User: The site on fungal Sm protein F mixes exposed strand backbone, hydrophobic side chains and positive charges. How can a minibinder cover the greasy parts while satisfying the polar ones?

Target: MSFAPLNPRPMLQDLVSRTVLVRLKWGEVEYKGTLVSVDSYMNLQLSGTEEYIADKPTGSLGQVLIRCNNVLWVRGADEGKDADAAMTG

Starting binder: ESLKEKVKRELRKMLEKPENGIPEEPVFVSEEFYEIIQNDEEARKLAEKVDEEAEKVGSSLHLIFLQ

Structure prediction before any mutation:
């Protein structure tokens, strides 16, 4: 049980083509979208991006480049059925 | 609001969110986020608690810092 890959770039690359949630350092802003690419500076390109401010949807933005210096945290957000699974089974 | 206080607020929100019995994805945190955890005792204890709570529900929540 001793292997813990601590290099964040390969682990973040594993999220490419998956839905992610990105929280910015300022403004209560989150972006949710498909992670298209991660560059060598850890800048993130998202597609199908929805913007949330203070947990309220504020718009669909399409493709967005998020500069690394604005990012507070990133996580996977594969939710397929999270919000409405009871209706569609 | 300082970034330090925001980091603590985000960690407290994670403690409210860990789902019972549902694994969570690793959380990739910025270098500044990680530095705050290392330098602020309250933030560090919150991060340790987030890791503990995730492990109790069968999830392995990793605070993995971005370079």
């Amino acid at each position: 049980m001793s292997f813990a890959p601590l290099n964040p770039r390969p682990m973040l690359q594993d999220l490419v083509s998956r839905t992610v949630l990105v929280r910015l350092k300022w403004g209560e802003v989150e972006y949710k979208g498909t992670l298209v690419s991660v560059d060598s500076y850890m800048n993130l390109q998202l597609s199908g991006t929805e913007e949330y401010i203070a947990d309220k949807p504020t718009g669909s933005l399409g493709q967005v480049l998020i500069r690394c210096n604005n990012v507070l945290w990133v996580r996977g957000a594969d939710e397929g059925k999270d919000a409405d699974a009871a209706m569609t089974g | 609001e300082s970034l330090k206080e925001k980091v603590k607020r985000e960690l407290r929100k994670m403690l409210e969110k860990p789902e019972n019995g549902i694994p969570e994805e690793p959380v990739f945190v910025s270098e500044e986020f990680y530095e705050i955890i290392q330098n602020d005792e309250e933030a560090r204890k919150l991060a340790e608690k987030v890791d503990e709570e995730a492990e109790k529900v069968g999830s392995s929540l990793h605070l993995i810092f971005l370079q």

Expert: Each trial mutates the template, the best binder so far, and only an improvement replaces it. All structures and outcomes are computed, and none is confirmed by experiment.

User: Is phenylalanine 65 to asparagine beneficial, detrimental or neutral?

Expert: Beneficial, as predicted, so it enters the template. Both side chains, on the binder's second strand, only graze the target's Pro8, leaving the gain unexplained by contacts.

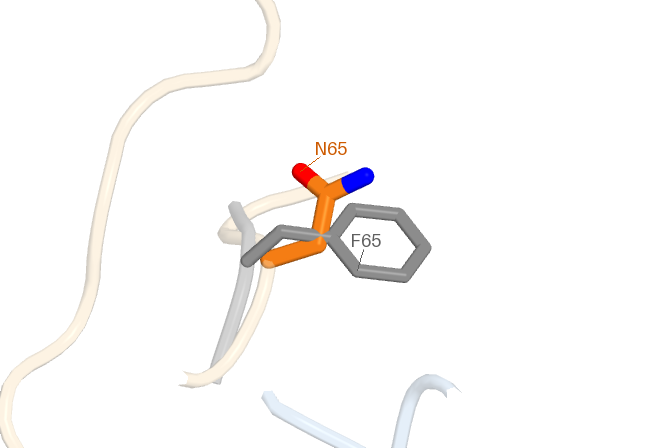
Phenylalanine 65 to asparagine, old side chain gray and new orange, with no target residue (otherwise blue) near enough to draw. Here and below, any dashes link polar atoms that lie close in one sampled model; the text counts only contacts that most of the models share.

User: Do glutamate 1 to leucine, arginine 9 to lysine, glutamate 32 to valine and glutamine 67 to leucine outperform the template?

Expert: No, they are predicted to underperform. Binder Lys9 keeps the salt bridge to target Glu28, but valine cannot maintain the one to target Lys25. That loss may contribute, though it is not isolated.

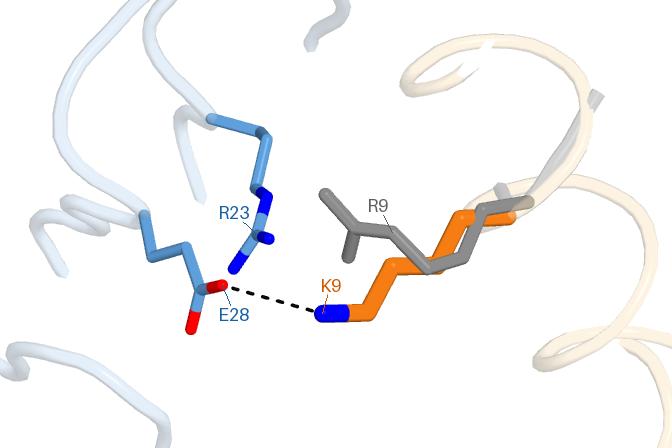
Arginine 9 to lysine, with target Arg23 and Glu28.

User: Are glutamate 10 to valine and proline 23 to aspartate tolerated without loss of affinity?

Expert: No, predicted affinity falls sharply, and no reliable pose emerges. Glu10, in the binder's first helix, pairs with target Arg23 and hydrogen-bonds to target Trp73. Valine can do neither, although the loop mutation may also hurt.

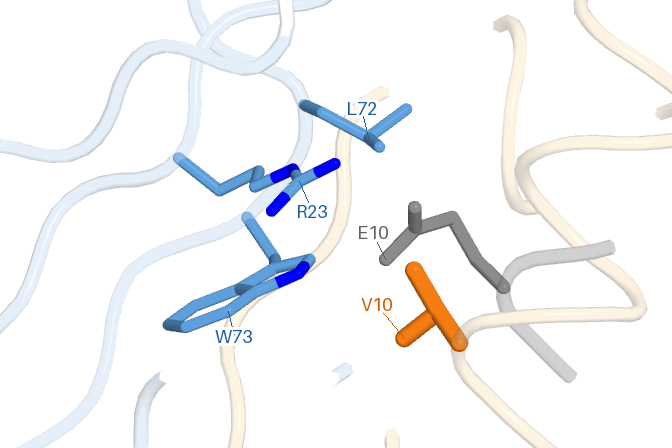
Glutamate 10 to valine, with target Arg23, Leu72 and Trp73.

User: Which label fits lysine 6 to isoleucine with aspartate 51 to alanine?

Expert: Neutral in the prediction, so the template stays. Binder position 6 trades backbone hydrogen bonds with target Leu24 and Lys25 for packing against Trp26, and sheds a positive charge near target Arg23. These effects may cancel. Position 51 makes no lasting contact.

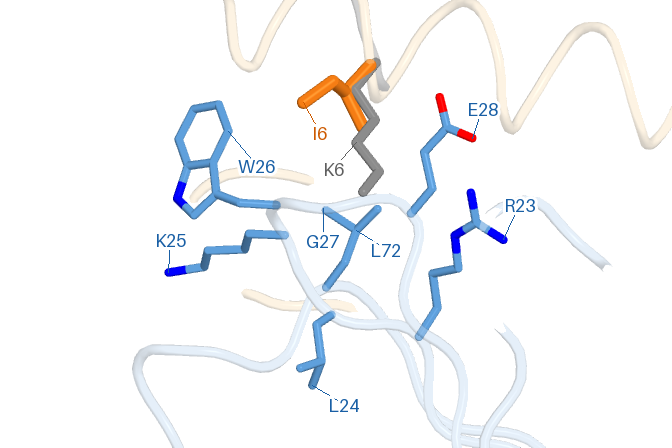
Lysine 6 to isoleucine, with target Arg23 through Glu28 and Leu72.

User: Does phenylalanine 33 to valine beat the template?

Expert: No, modelled binding is weaker. This second-helix position still meets target Leu72, but binder Lys6 and Ser30 stop packing there, and binder Glu10 loses its bond to target Trp73. The larger ring probably supports the surrounding interface.

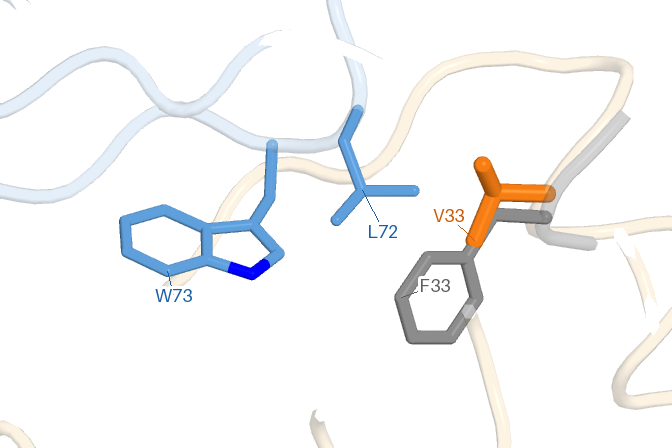
Phenylalanine 33 to valine, with target Leu72 and Trp73.

User: Does affinity survive glutamate 41 to proline and leucine 61 to histidine?

Expert: Yes, predicted affinity even improves, and both are kept. Neither position, in the third helix and a loop respectively, touches the target steadily, so contacts offer no explanation.

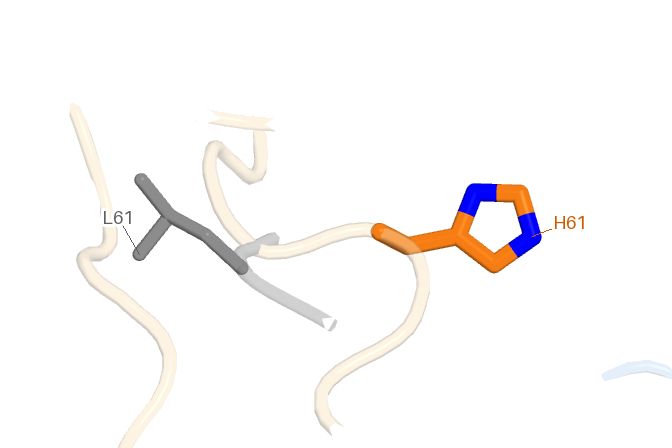
Leucine 61 to histidine, with the old binder overlaid on the new pose and no target residue in range.

User: How would you label lysine 6 to isoleucine, glutamate 25 to glycine, valine 29 to isoleucine and glutamate 31 to glutamine?

Expert: Beneficial by computation, and all four carry forward. Binder Ile6 again meets target Trp26, while the glycine removes a negative charge near target Asp82. Less repulsion may help, but no single mutation can be credited.

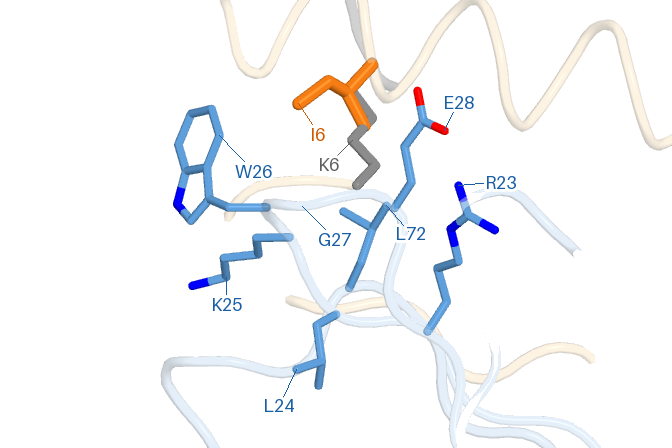
Lysine 6 to isoleucine, with target residues including Lys25 and Trp26.

User: Do isoleucine 6 to leucine, isoleucine 29 to valine, serine 30 to alanine and asparagine 65 to phenylalanine improve on the template?

Expert: No, predicted binding is far weaker. Binder positions 3 and 6 both lose target Trp26, although binder Ala30 keeps the backbone bond to target Leu72. Losing that packing and undoing the favorable mutation at 65 could both matter.

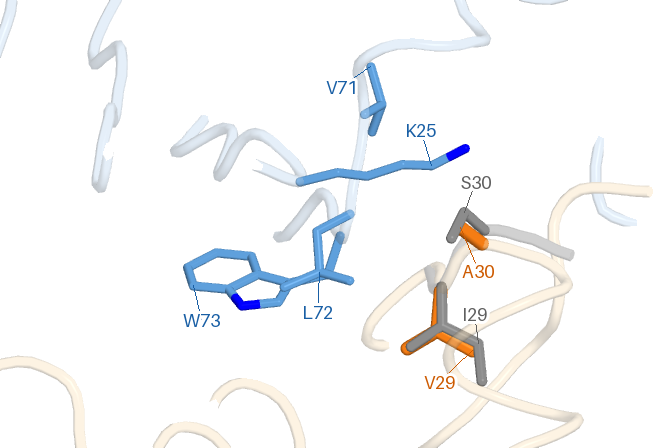
Serine 30 to alanine and isoleucine 29 to valine, with target Lys25, Val71, Leu72 and Trp73.

User: Are serine 2 to aspartate, lysine 13 to glutamate, phenylalanine 28 to leucine and histidine 61 to methionine tolerated?

Expert: No, much of the computed affinity goes. On the binder's first strand, Leu28 keeps its backbone bond but stops packing against target Leu15 and Val74. Binder Glu13 also replaces a salt bridge to target Asp55 with like charges. Either could be costly.

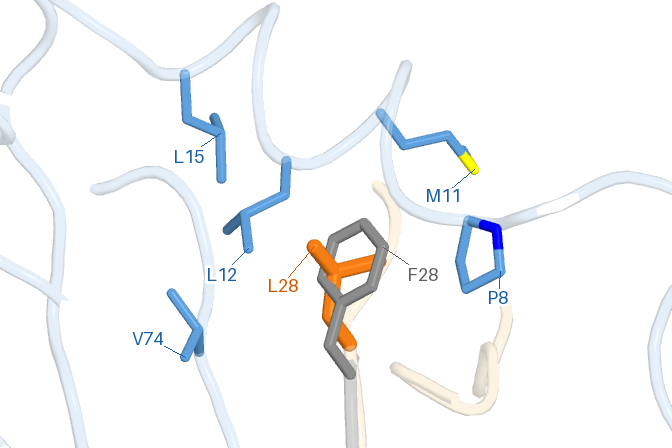
Phenylalanine 28 to leucine, with target Met11, Leu12, Leu15 and Val74.

User: Are proline 18 to leucine, tyrosine 34 to methionine, serine 60 to proline and isoleucine 64 to glutamine beneficial, detrimental or neutral?

Expert: Predicted to be beneficial, so all join the template. The pose shifts: binder Pro60 meets target Asn7, and binder Gln64 takes up target Pro10 in place of Pro8 and Met11. Binder Met14 and Glu24 gain packing against target Trp73 and Arg75, respectively. The benefit may come from this overall resettling.

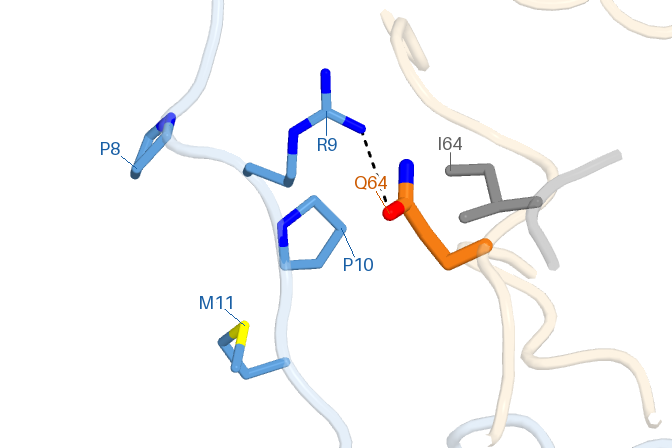
Isoleucine 64 to glutamine, with target Pro8 through Met11.

User: Does lysine 13 to alanine outperform the template?

Expert: No, it is expected to bind less well, despite removing a like charge near target Arg23. Binder Glu32 loses packing against target Lys25, suggesting an indirect cost.

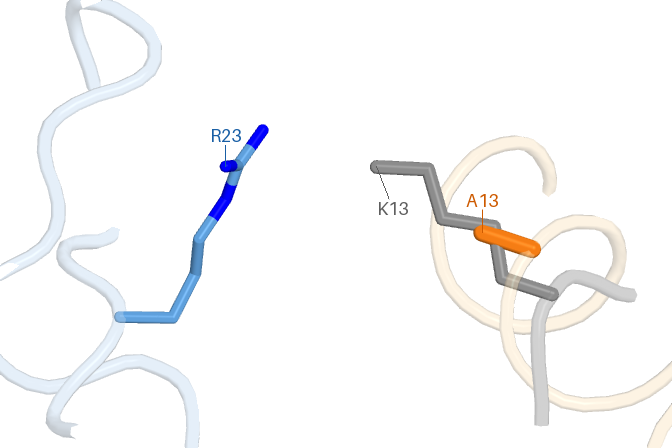
Lysine 13 to alanine, with target Arg23.

User: Is affinity retained with phenylalanine 28 to methionine and isoleucine 29 to tryptophan?

Expert: No, the predicted loss is large. Binder Trp29 gains target Trp73, but binder Met28 misses target Pro10 and Leu15. The pose shifts, and binder Ser30 loses packing and a hydrogen bond with target Leu72. The missing phenyl ring or the added bulk may unseat the strand.

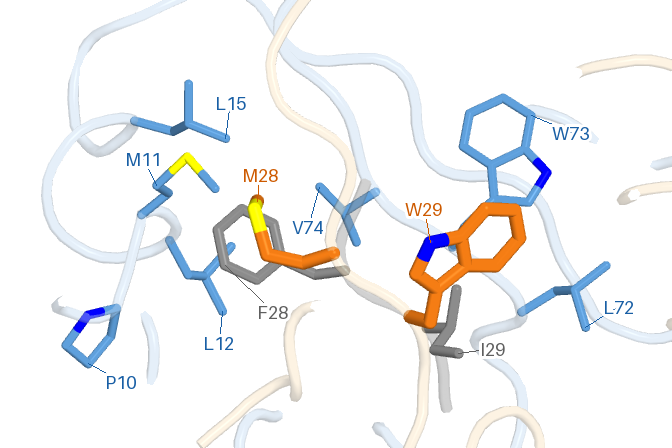
Phenylalanine 28 to methionine and isoleucine 29 to tryptophan, with target residues including Pro10, Leu15 and Trp73.

User: What label suits glutamate 10 to histidine, glutamate 24 to glutamine, phenylalanine 28 to lysine and glutamine 67 to leucine?

Expert: Strongly detrimental, as modelled. Salt bridges to target Arg23 and Arg75 disappear, and the lysine brings charge against target Leu12 and Leu15. Each is plausibly unfavorable, but their shares are unknown.

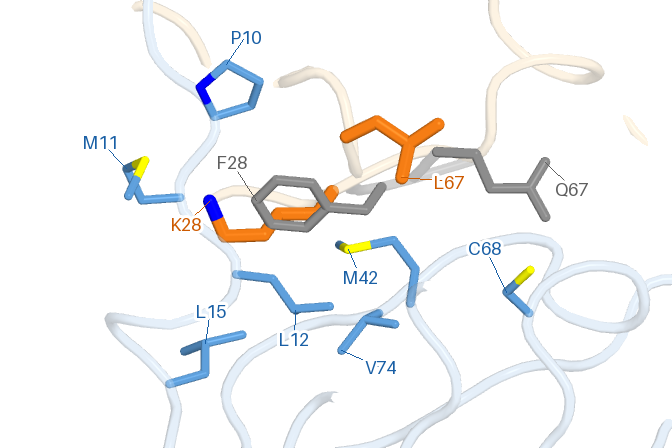
Phenylalanine 28 to lysine and glutamine 67 to leucine, with target residues including Leu12, Leu15 and Met42.

User: Do lysine 13 to histidine and valine 27 to glutamine surpass the template?

Expert: No, they are predicted to fall far short. Binder Gln27 gains hydrogen bonds to the backbone of target Val74 and Gly76 but leaves Trp73, as does binder Met14 in the shifted pose. The new bonds apparently cannot make up for what is lost.

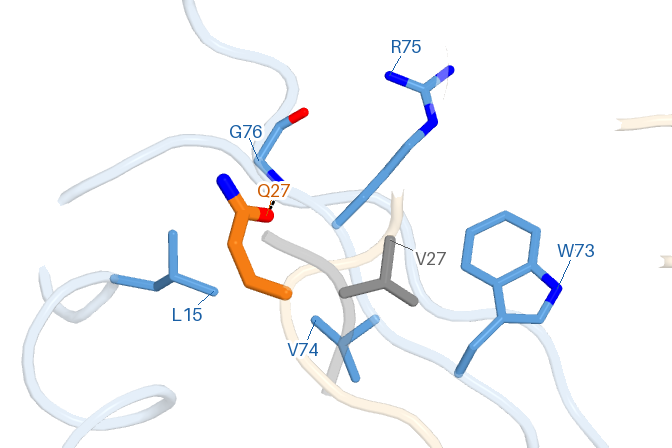
Valine 27 to glutamine, with target Leu15 and Trp73 through Gly76.

User: Can the binder tolerate serine 2 to alanine, isoleucine 6 to alanine, lysine 13 to glutamine and histidine 61 to tyrosine?

Expert: No, expected affinity drops steeply. Binder Ala6 seems too short to reach target Trp26, and binder Tyr61 loses the contact with target Arg9. Replacing the lysine may add to the cost.

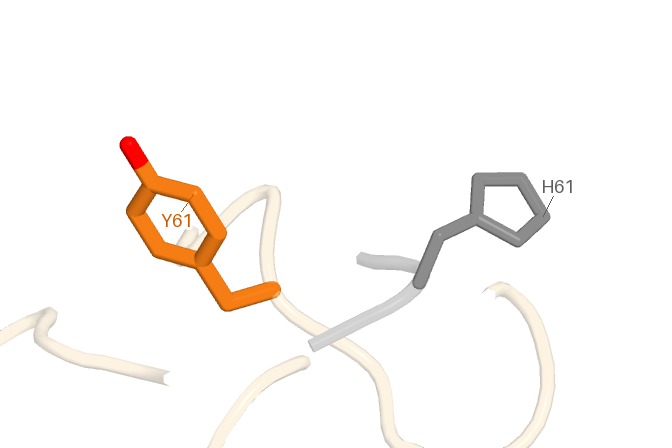
Histidine 61 to tyrosine, with the old binder overlaid on the new pose and no target residue in range.

User: How would you classify leucine 3 to tryptophan with glycine 21 to threonine?

Expert: Detrimental in the prediction. Binder Trp3 meets target Lys25 and Trp26 just as leucine does, while binder Glu24 and Glu32 lose packing against target Arg75 and Lys25. Extra bulk or a stiffer loop may disturb the fit.

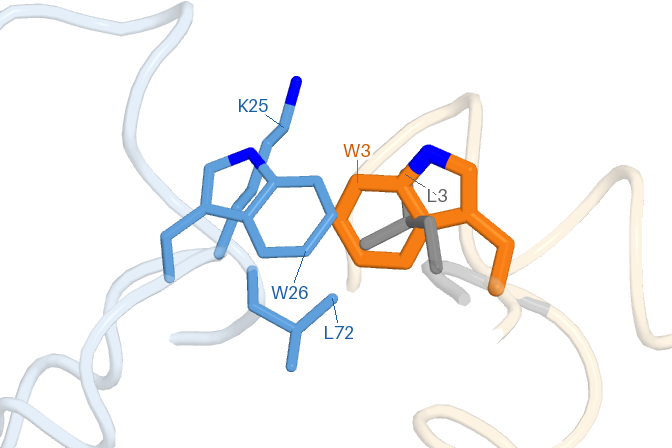
Leucine 3 to tryptophan, with target Lys25, Trp26 and Leu72.

User: Do isoleucine 29 to glycine, lysine 45 to arginine, histidine 61 to glycine and glutamine 64 to arginine beat the template?

Expert: No, computed binding weakens. The pose moves, and binder positions 61 and 64 release target Arg9 and Pro10. Glycine may also loosen the binder's first strand.

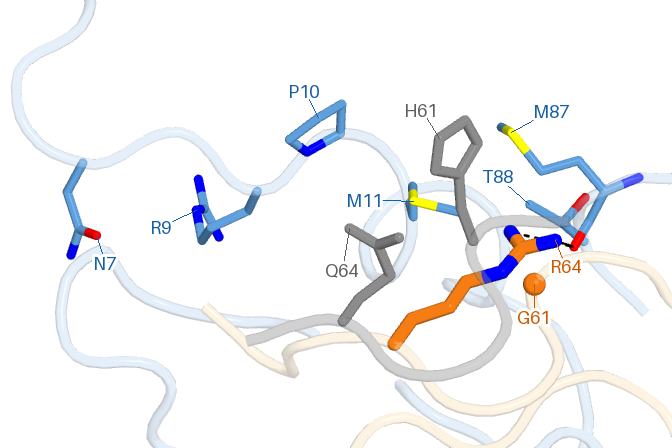
Glutamine 64 to arginine and histidine 61 to glycine, with target residues including Arg9 and Pro10.

User: Does affinity hold with glycine 25 to proline, valine 27 to isoleucine, proline 60 to serine and glutamine 64 to lysine?

Expert: No, a large loss is predicted. Binder Ile27 leaves target Trp73 for Leu15 in a shifted pose, much as glutamine does there. Binder positions 60 and 64 also lose target Asn7 and Pro10, so the damage is probably shared.

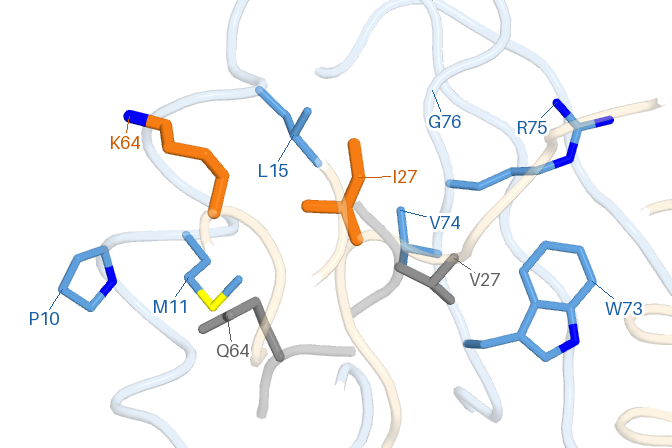
Valine 27 to isoleucine and glutamine 64 to lysine, with target residues including Pro10, Leu15 and Trp73.

User: Which design comes out best, and what does this target want?

Expert: The template from the tenth trial, which is predicted to bind far better than the starting design.

Final binder: ESLKEIVKRELRKMLEKLENGIPEGPVFISQEFMEIIQNDPEARKLAEKVDEEAEKVGSPHHLQNLQ

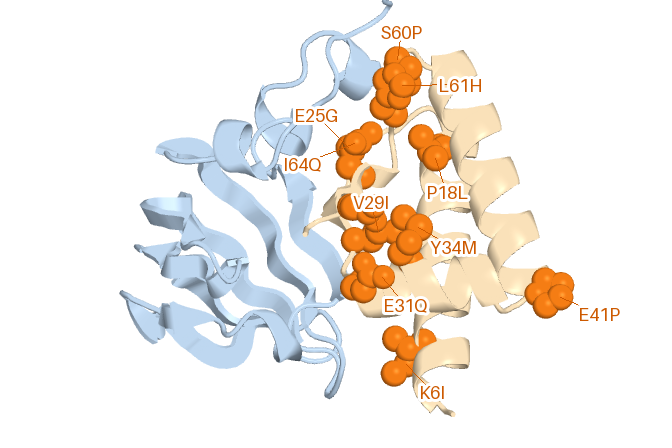
The final complex, target pale blue and binder pale orange, with side chains that differ from the start as orange spheres.

The predictions favor backbone pairing from binder positions 28 and 30 to target Val74 and Leu72, surrounded by hydrophobic packing. Binder Phe28 spreads its ring over target Pro10, Met11, Leu12, Leu15 and Val74. The binder's compact Val27 lies against target Trp73 and Arg75, and its Phe33 covers target Leu72.

Around that core, they favor aliphatic side chains at binder positions 3 and 6 against target Trp26, and glutamates at 10, 24 and 32 facing target Arg23, Arg75 and Lys25. Binder Pro60, His61 and Gln64 reach the target's N-terminal loop. Binder Asn65 is preferred to phenylalanine and Lys13 to alanine, though their own contacts do not show why.

The predictions disfavor replacing binder Phe28 or Val27, shrinking positions 6 or 33, and removing those glutamates. Except for position 33, these warnings rest on combined mutations, so each position's share remains uncertain.